# A nanobody against an SRCR domain-containing protein

A loop glutamine, offering hydrogen bonds through both its side chain and its backbone, marks the site studied here on an SRCR domain-containing protein from Pseudidiomarina salinarum. All structures, and all verdicts on whether a change strengthens, weakens or maintains binding, come from computation rather than measurement.

Target sequence: MNGRGYQLSLRPWRWTQLPATVWGVDSDTAVWVQLDDLDQCGWRTEAPILMTPWCAVFRVSNGGAQRRWLWFWRAWMSESDYRRLSRLLCLWREHR

Starting nanobody: EVQLVESGGGLVQAGGSLRLSCVASGIIDYDYAMAWYRQPPGNERDWVATIYRGSTFYADSVKGRFTVSRDNAKNTLYLQMNSLEPEDTATYYCWDNYNKIWGQGTLVTVSS

Computed backbone of the complex, before any changes:
């Protein structure tokens, strides 16, 4: 019971051969953790946050000075997960 | 070297509760996730719950029944398990992502 954390699932189309992934995100800190992986370090959301009708793309960083891009395709997410992602990204973009 | 020691497992009737503890015997970094996994007899280890900084995350099969928490002063990770079902029978393992270590496990058996 904790309203701050959300779980989002990405389920790539089967023909891509890409594995499904599950992500936890803390809405207050904008930190992501990949829950389906043993390497569960925190990834803090950074600018820029790019949103299109087909996907959301944004930078993340961890405490070890590593940076990467997260690429969340709308077609790989449930409607509810995508709406959650969109609301969070819009919130963070407005308050950053 | 950091070691993780789980405790609190045992035999319990369906519908019962148990609280598991995982005590770290060294320095752990709270910027990294800690997690509970379980291994049912004859099966692979499955993720159960994760705690990172104040956010908790749960596998669908345990959501609403299990609660993970952390006591930083005691270097202890907890898993409160309520409404236990026979399919929860497994050896439960603590995972520390910073040190990349597992505990030795504690067995939970839920009888019907």
């Amino acid at each position: 019971m904790n309203g701050r954390g959300y779980q989002l699932s990405l389920r790539p189309w089967r023909w891509t051969q890409l594995p499904a992934t599950v992500w936890g995100v803390d809405s207050d800190t904008a930190v992501w953790v990949q829950l389906d992986d043993l390497d569960q370090c925190g990834w803090r959301t950074e600018a820029p946050i790019l949103m299109t009708p087909w996907c959301a793309v944004f930078r993340v960083s961890n405490g070890g000075a590593q940076r990467r891009w997260l690429w969340f395709w709308r077609a790989w997410m449930s409607e509810s997960d995508y709406r959650r992602l969109s609301r969070l990204l819009c919130l963070w973009r407005e308050h950053r | 070297e950091v070691q993780l020691v789980e405790s609190g497992g045992g035999l319990v009737q369906a519908g019962g509760s148990l609280r598991l503890s995982c005590v770290a015997s060294g320095i752990i970094d709270y910027d990294y996730a800690m997690a509970w996994y379980r291994q049912p007899p004859g099966n692979e280890r499955d993720w159960v719950a994760t705690i990172y900084r104040g956010s908790t995350f749960y596998a669908d099969s345990v959501k609403g029944r299990f609660t993970v928490s952390r006591d930083n002063a005691k270097n202890t990770l907890y898993l409160q398990m309520n409404s236990l079902e026979p399919e929860d029978t497994a050896t439960y393992y603590c995972w520390d992502n910073y040190n990349k270590i597992w505990g030795q496990g504690t067995l939970v058996t839920v009888s019907s």

Residues are numbered sequentially along each chain, without an antibody numbering scheme. Every replacement is in the nanobody, and each variant is made from and compared with the current lead, initially the starting design.

## CDR2 and the target's strands

The pair p.Ser55Gly and p.Phe57Ile is computed to be strongly unfavorable. In the lead, Ser55 hydrogen-bonds to target Asp26, while the Phe57 ring lies against target Gly5, Gly24, Val25 and Leu35. Both the hydroxyl and the ring are removed, and the variant cannot be placed reliably on the target.

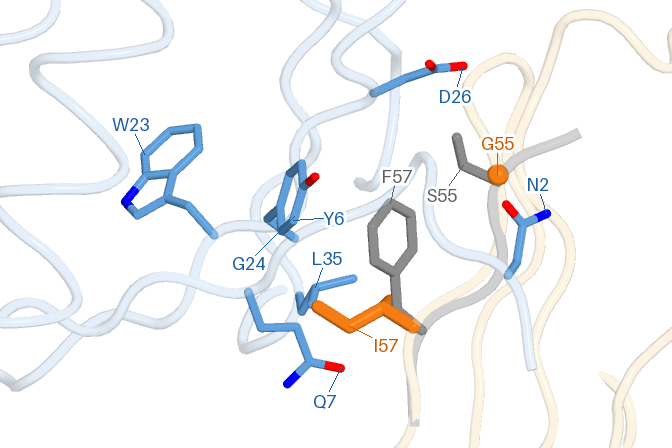
Replacements p.Ser55Gly and p.Phe57Ile, overlaid on the earlier pose near target Gly24, Asp26 and Leu35, with old side chains gray, new ones orange and target residues blue. Dashes in these pictures mark polar contacts in a single prediction; a bond that most other predictions lack is treated as absent in the text.

Combining p.Thr50Pro with p.Ser55Gly is computed to be unfavorable. Thr50 normally touches target Leu35 and hydrogen-bonds to target Gln40. Proline cannot supply that hydroxyl and may distort the nanobody's strand, but no dependable pose emerges, and its effect cannot be separated from that of the glycine.

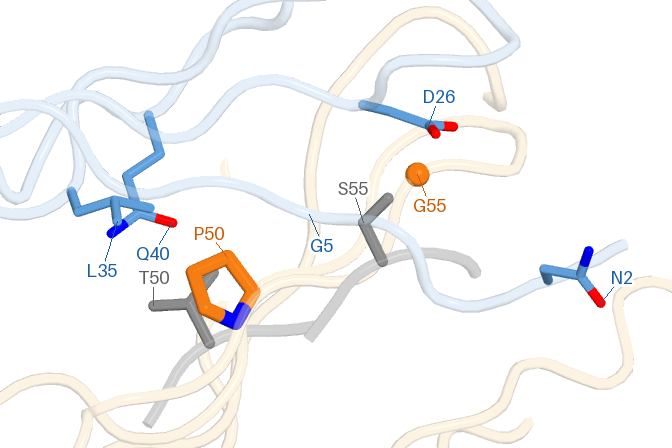
Replacements p.Thr50Pro and p.Ser55Gly beside target Asp26, Leu35 and Gln40.

On its own, p.Phe57Ile is computed to be strongly unfavorable, so this replacement suffices to unsettle the modelled complex. The target's two glycines have no side chains and presumably leave a shallow surface that a flat ring covers better than branched isoleucine does.

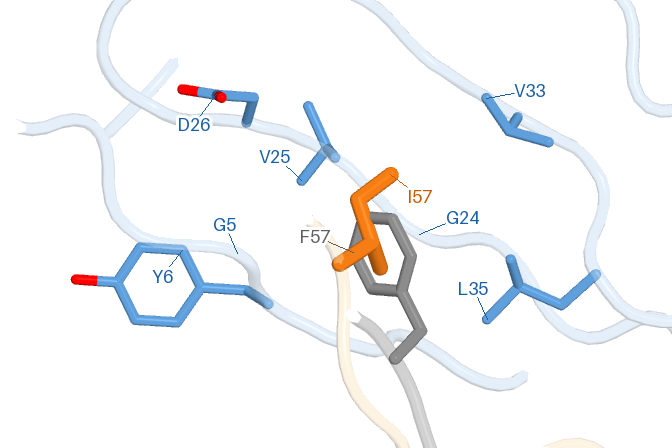
Replacement p.Phe57Ile among target Gly5, Gly24, Val25 and Leu35.

A variant carrying p.Tyr52Pro and p.Ser55His is computed to be unfavorable. The lead's Tyr52 rests on target Val31, Val33 and Gly42. Proline may reach that nonpolar patch poorly, and histidine may crowd target Asp26, though the pose is too uncertain to confirm either.

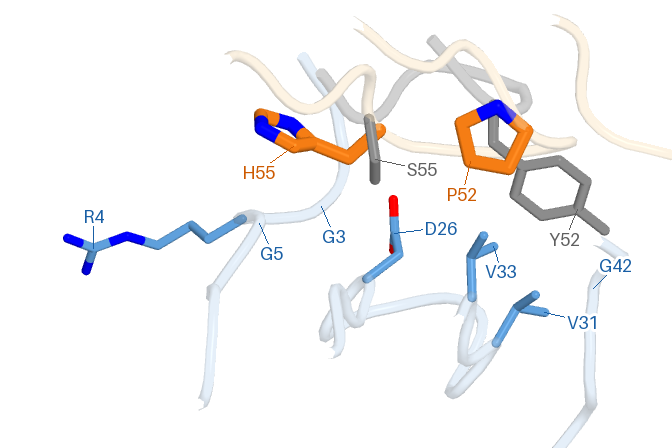
Replacements p.Tyr52Pro and p.Ser55His near target Asp26, Val31 and Val33.

The single replacement p.Gly54Asp is computed to be neutral and is not retained. Gly54 has no consistent contact with the target, and the aspartate only grazes target Gly3, suggesting a tolerant position at the rim.

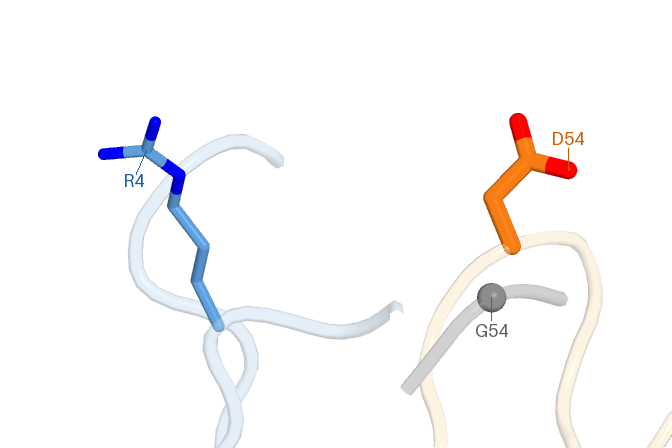
Replacement p.Gly54Asp near target Arg4.

For p.Thr50Phe, the result is computed to be strongly unfavorable, with no reliable pose. Threonine meets target Leu35 and Gln40 with a compact side chain that is part nonpolar and part polar. Phenylalanine forfeits the hydrogen bond and is probably too large for the space.

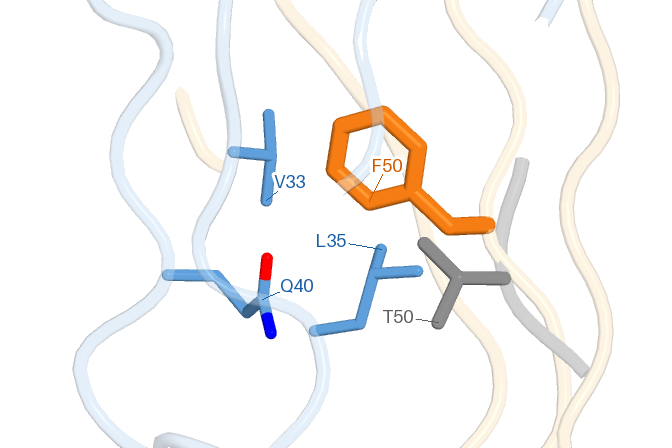
Replacement p.Thr50Phe beside target Val33, Leu35 and Gln40.

Together, p.Tyr52Lys and p.Tyr58Lys are computed to be unfavorable. Lysine at 52 would bring a charge to the target's valines, a plausible cost. Tyr58 bonds to target Gln7 through a backbone hydrogen bond, so the role of its side chain is less evident, and the unresolved pose does not apportion the loss.

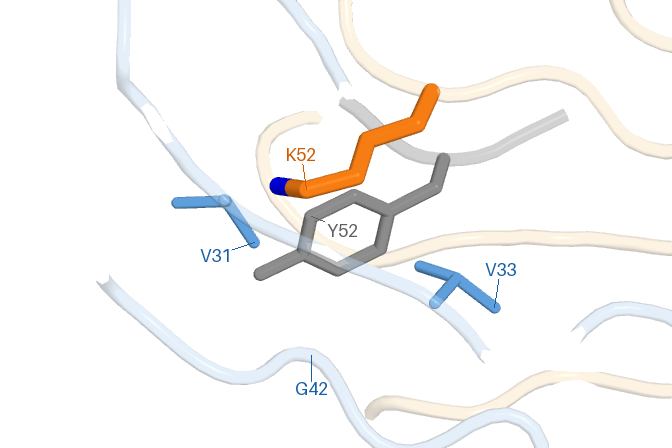
Replacement p.Tyr52Lys near target Val31, Val33 and Gly42.

## The Gln40 loop and the neighboring strands

In CDR3, p.Asn97Tyr is computed to be unfavorable. Asn97 lies against target Asp39 and Gln40 and hydrogen-bonds to the latter's backbone. A large ring may fit poorly where a short amide sits so close to the loop, although the variant yields no trustworthy arrangement to inspect.

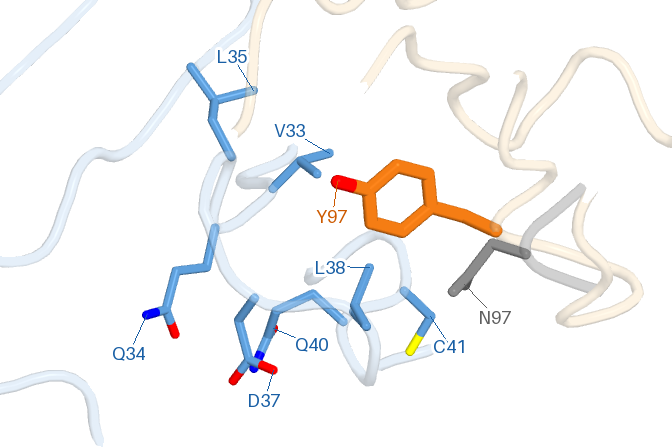
Replacement p.Asn97Tyr near target Leu38, Gln40 and Cys41.

The combination of p.Phe57Leu and p.Tyr58His is computed to be strongly unfavorable and leaves the pose undefined. Leucine keeps position 57 hydrophobic but, like isoleucine, lacks a flat face for the target's glycines. Histidine at 58, beside target Gln7, may also contribute.

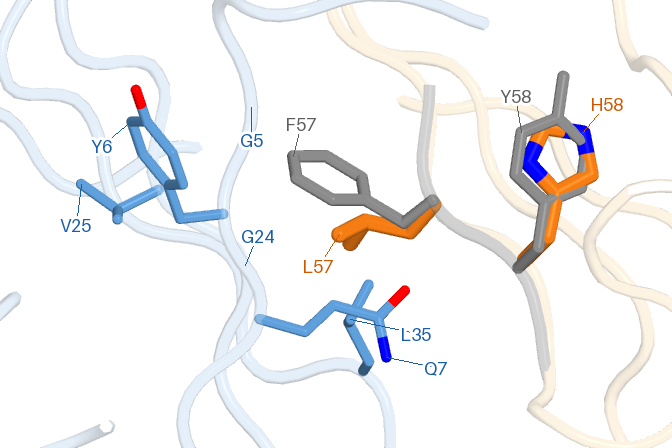
Replacements p.Phe57Leu and p.Tyr58His, overlaid on the earlier pose near target Gly5, Gln7, Gly24 and Leu35.

Pairing p.Tyr52Leu with p.Gly54Asp is computed to be favorable, and this variant becomes the current lead. Leu52 keeps the contacts with target Val31 and Val33 but gives up Gly42, while Asp54 merely brushes target Asp26. Since p.Gly54Asp alone is neutral, the leucine is the likelier cause, perhaps because a compact aliphatic group settles better against the valines.

The surrounding interface shifts too. Nanobody Asp31 gains a salt bridge to target Arg44, and nanobody Tyr37 and Ser55 gain hydrogen bonds to the backbone of target Leu38 and Gly5, respectively. Nanobody Trp95 loses its hold on target Leu38, and nanobody Ala33 draws back from target Gln40.

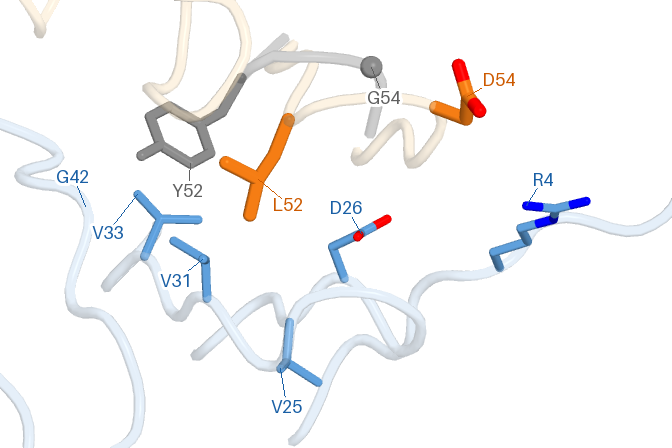
Replacements p.Tyr52Leu and p.Gly54Asp near target Asp26, Val31 and Val33.

In CDR1, p.Ala33Ile is computed to be strongly favorable and is carried forward. Alanine scarcely reaches target Val33 and Gln40, whereas isoleucine fits against both and against Cys41, apparently filling an underused space. Nanobody Trp95 also gains a hydrogen bond to the backbone of target Gln40. The gain comes despite the loss of two salt bridges, from nanobody Asp31 to target Arg44 and from nanobody Lys100 to target Asp39, which suggests that close packing matters more here than those charge pairs.

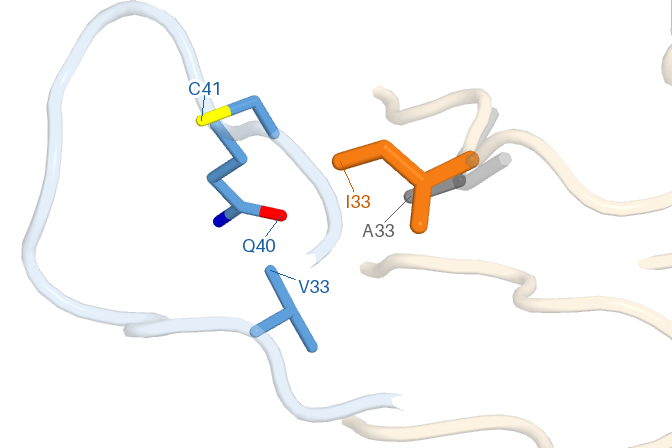
Replacement p.Ala33Ile beside target Val33, Gln40 and Cys41.

Introducing p.Tyr32Asp with p.Ser55Val is computed to be favorable, and both join the current lead. Tyr32 only skims target Gly63, and Asp32 has no persistent contact. Val55 trades serine's hydrogen bonds to target Gly5 and Asp26 for packing against Arg4, Gly5 and Asp26.

Nanobody Arg53 now forms salt bridges with target Asp26 and Asp28, possibly offsetting both the approach of nanobody Asp54 to the like-charged Asp26 and the loss of the hydrogen bond from nanobody Asn97 to target Gln40. The contacts point toward the valine, but neither replacement is tested alone.

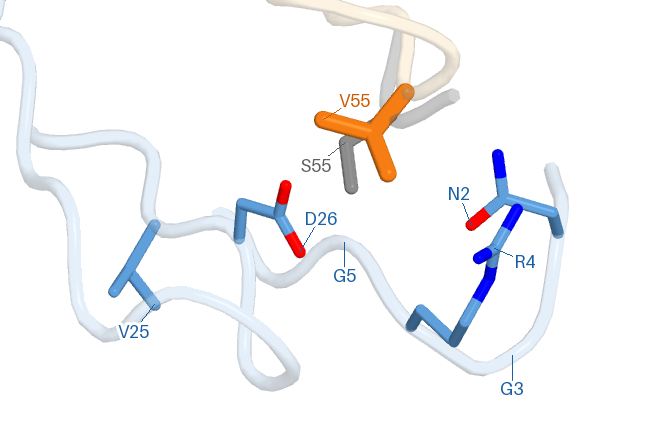
Replacement p.Ser55Val beside target Arg4, Gly5 and Asp26.

The variant with p.Tyr58Asn and p.Asn97Trp is computed to be unfavorable. Asn58 loses the backbone hydrogen bond to target Gln7 and stays only loosely in touch. Trp97 spreads over target Gln40, Cys41 and Gly42, where asparagine touches just Cys41, but nanobody Ile33 loses its contact with Gln40. The ring may compete with Ile33 for the loop, though either replacement could account for the decline.

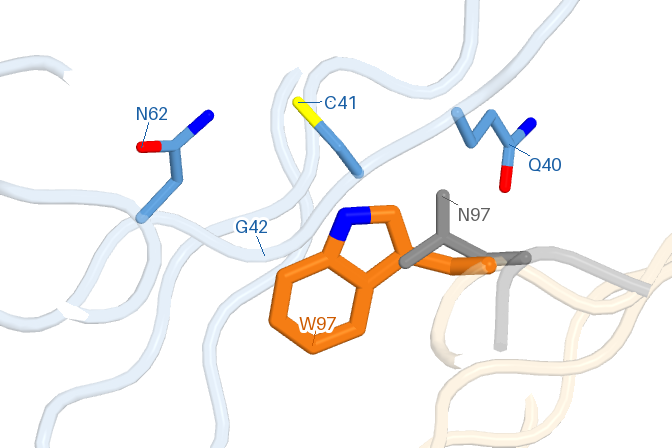
Replacement p.Asn97Trp beside target Gln40, Cys41 and Gly42.

## The glycine surface and its surroundings

With p.Ile33Thr and p.Phe57Ser, the outcome is computed to be strongly unfavorable, and no convincing pose forms. Smaller, polar groups replace both the isoleucine against target Val33, Gln40 and Cys41 and the ring on the glycine surface, which in this lead also reaches target Tyr6. Packing probably suffers at both places.

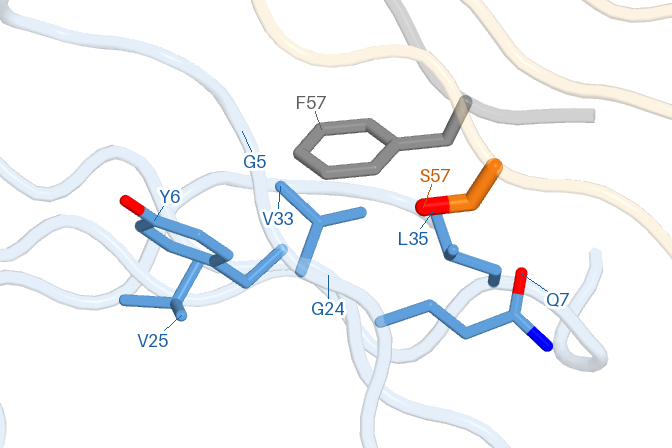
Replacement p.Phe57Ser among target Gly5, Tyr6, Gly24 and Leu35.

Joining p.Phe57Ile to p.Tyr58Asn is computed to be strongly unfavorable. The ring over the target's glycines is removed and the residue facing target Gln7 is altered, leaving the placement uncertain. The result matches that of p.Phe57Ile alone, suggesting that the gains elsewhere have not made the ring dispensable.

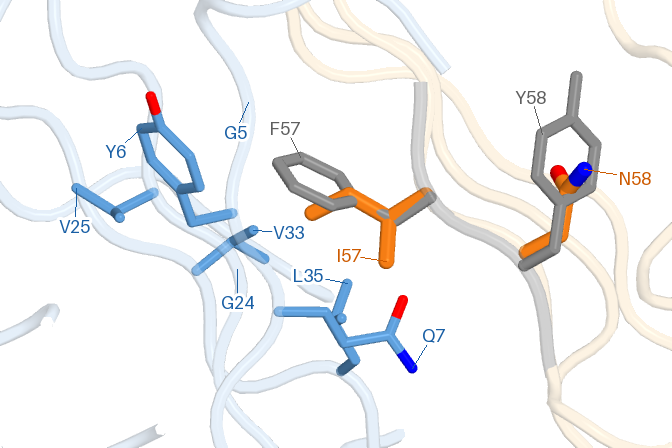
Replacements p.Phe57Ile and p.Tyr58Asn, overlaid on the earlier pose near target Gly5, Gln7, Gly24 and Leu35.

The pair p.Ile33Tyr and p.Phe57Ile is computed to be strongly unfavorable, again without a settled pose. Tyrosine might overfill the space beside target Val33 and Cys41, but the loss of Phe57 could explain the result by itself, so little is learned about position 33.

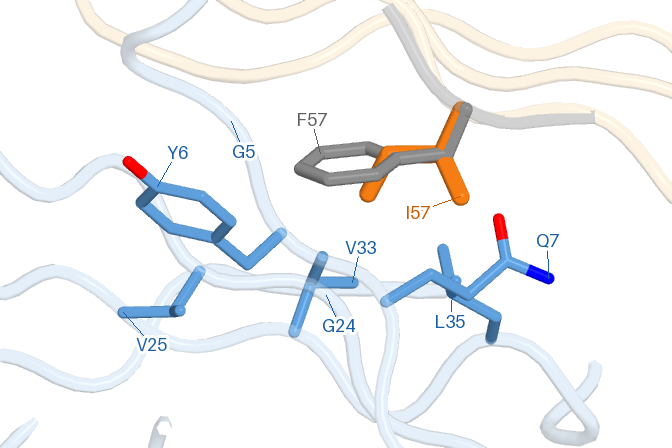
Replacement p.Phe57Ile, overlaid on the earlier pose near target Gly5, Tyr6, Gly24 and Leu35.

Making p.Leu52Phe alongside p.Phe57Met is computed to be strongly unfavorable and gives no reliable complex. Leu52, now lying against target Asp26 and Val31, gives way to a bulkier ring. Methionine at 57 is hydrophobic but flexible, and probably cannot reproduce phenylalanine's broad contact with the target's strands.

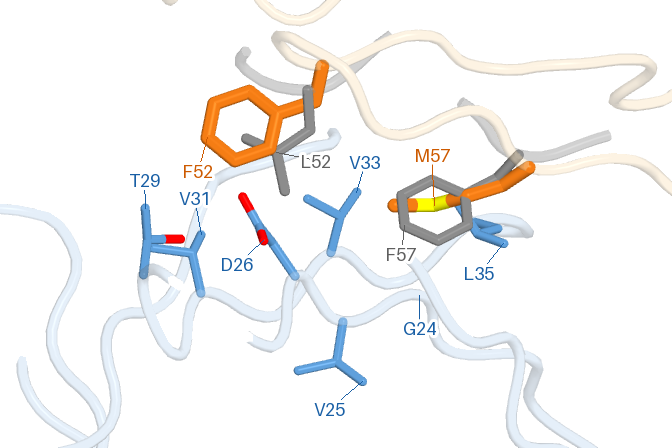
Replacements p.Leu52Phe and p.Phe57Met near target Gly24, Asp26, Val31 and Leu35.

Changing p.Asp54Arg and p.Thr56Leu together is computed to be neutral, and the current lead stands. Arg54 removes the like-charge pairing with target Asp26 and forms backbone-to-backbone hydrogen bonds with target Asn2 and Gly3. Leu56 reaches target Met1, where threonine has no lasting contact, while nanobody Phe57 loses touch with target Gly5. That loss may cancel the additions, or contacts with a probably mobile chain end may be worth little.

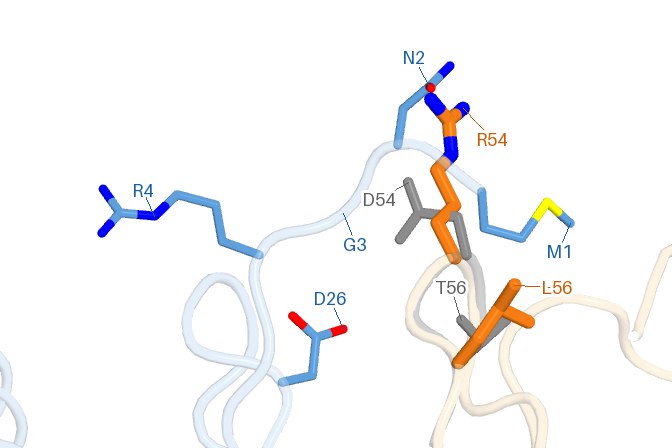
Replacements p.Asp54Arg and p.Thr56Leu near target Met1, Asn2, Gly3 and Asp26.

## What the target wants from a binder

The best design carries p.Tyr32Asp, p.Ala33Ile, p.Tyr52Leu, p.Gly54Asp and p.Ser55Val. It is computed to be far more favorable than the starting nanobody, and its interface is predicted with confidence.

Final sequence: EVQLVESGGGLVQAGGSLRLSCVASGIIDYDDIMAWYRQPPGNERDWVATILRDVTFYADSVKGRFTVSRDNAKNTLYLQMNSLEPEDTATYYCWDNYNKIWGQGTLVTVSS

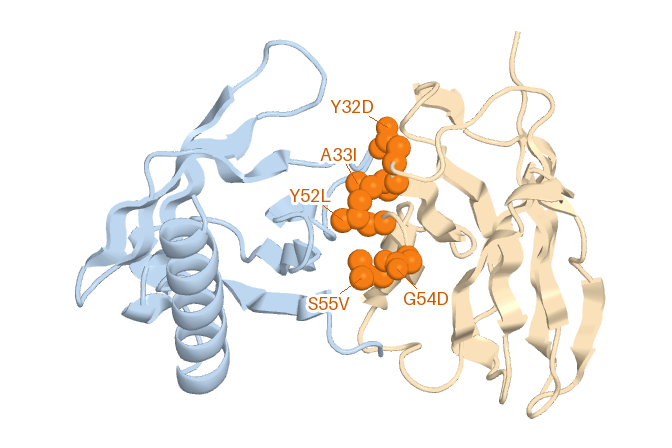
The whole final complex, with the target pale blue, the nanobody pale orange and the side chains that differ from the start as orange spheres.

The predictions favor a flat aromatic ring at nanobody position 57, covering target Gly5, Tyr6, Gly24, Val25 and Leu35. They favor medium-sized aliphatic side chains nearby: isoleucine at 33 against target Val33, Gln40 and Cys41, leucine at 52 against target Val31 and, less certainly, valine at 55 beside target Gly5 and Asp26.

Position 50 appears to need a small side chain that can hydrogen-bond to target Gln40, a residue also held by nanobody Tyr37 and Trp95. Nanobody Arg53 complements target Asp26 and Asp28, and framework Arg45, Trp47 and Trp102 cover the target's Leu35 and Leu38, although none of these supporting residues is varied apart from Thr50. Tyrosine is best kept at 58, with the caveat that it is only ever replaced alongside another residue.

The predictions argue against removing the ring at 57, placing large rings at 50 or 97 and, more tentatively, putting proline or lysine at 52. Position 54 accepts either charge, and added contacts with the target's N-terminus bring no computed advantage.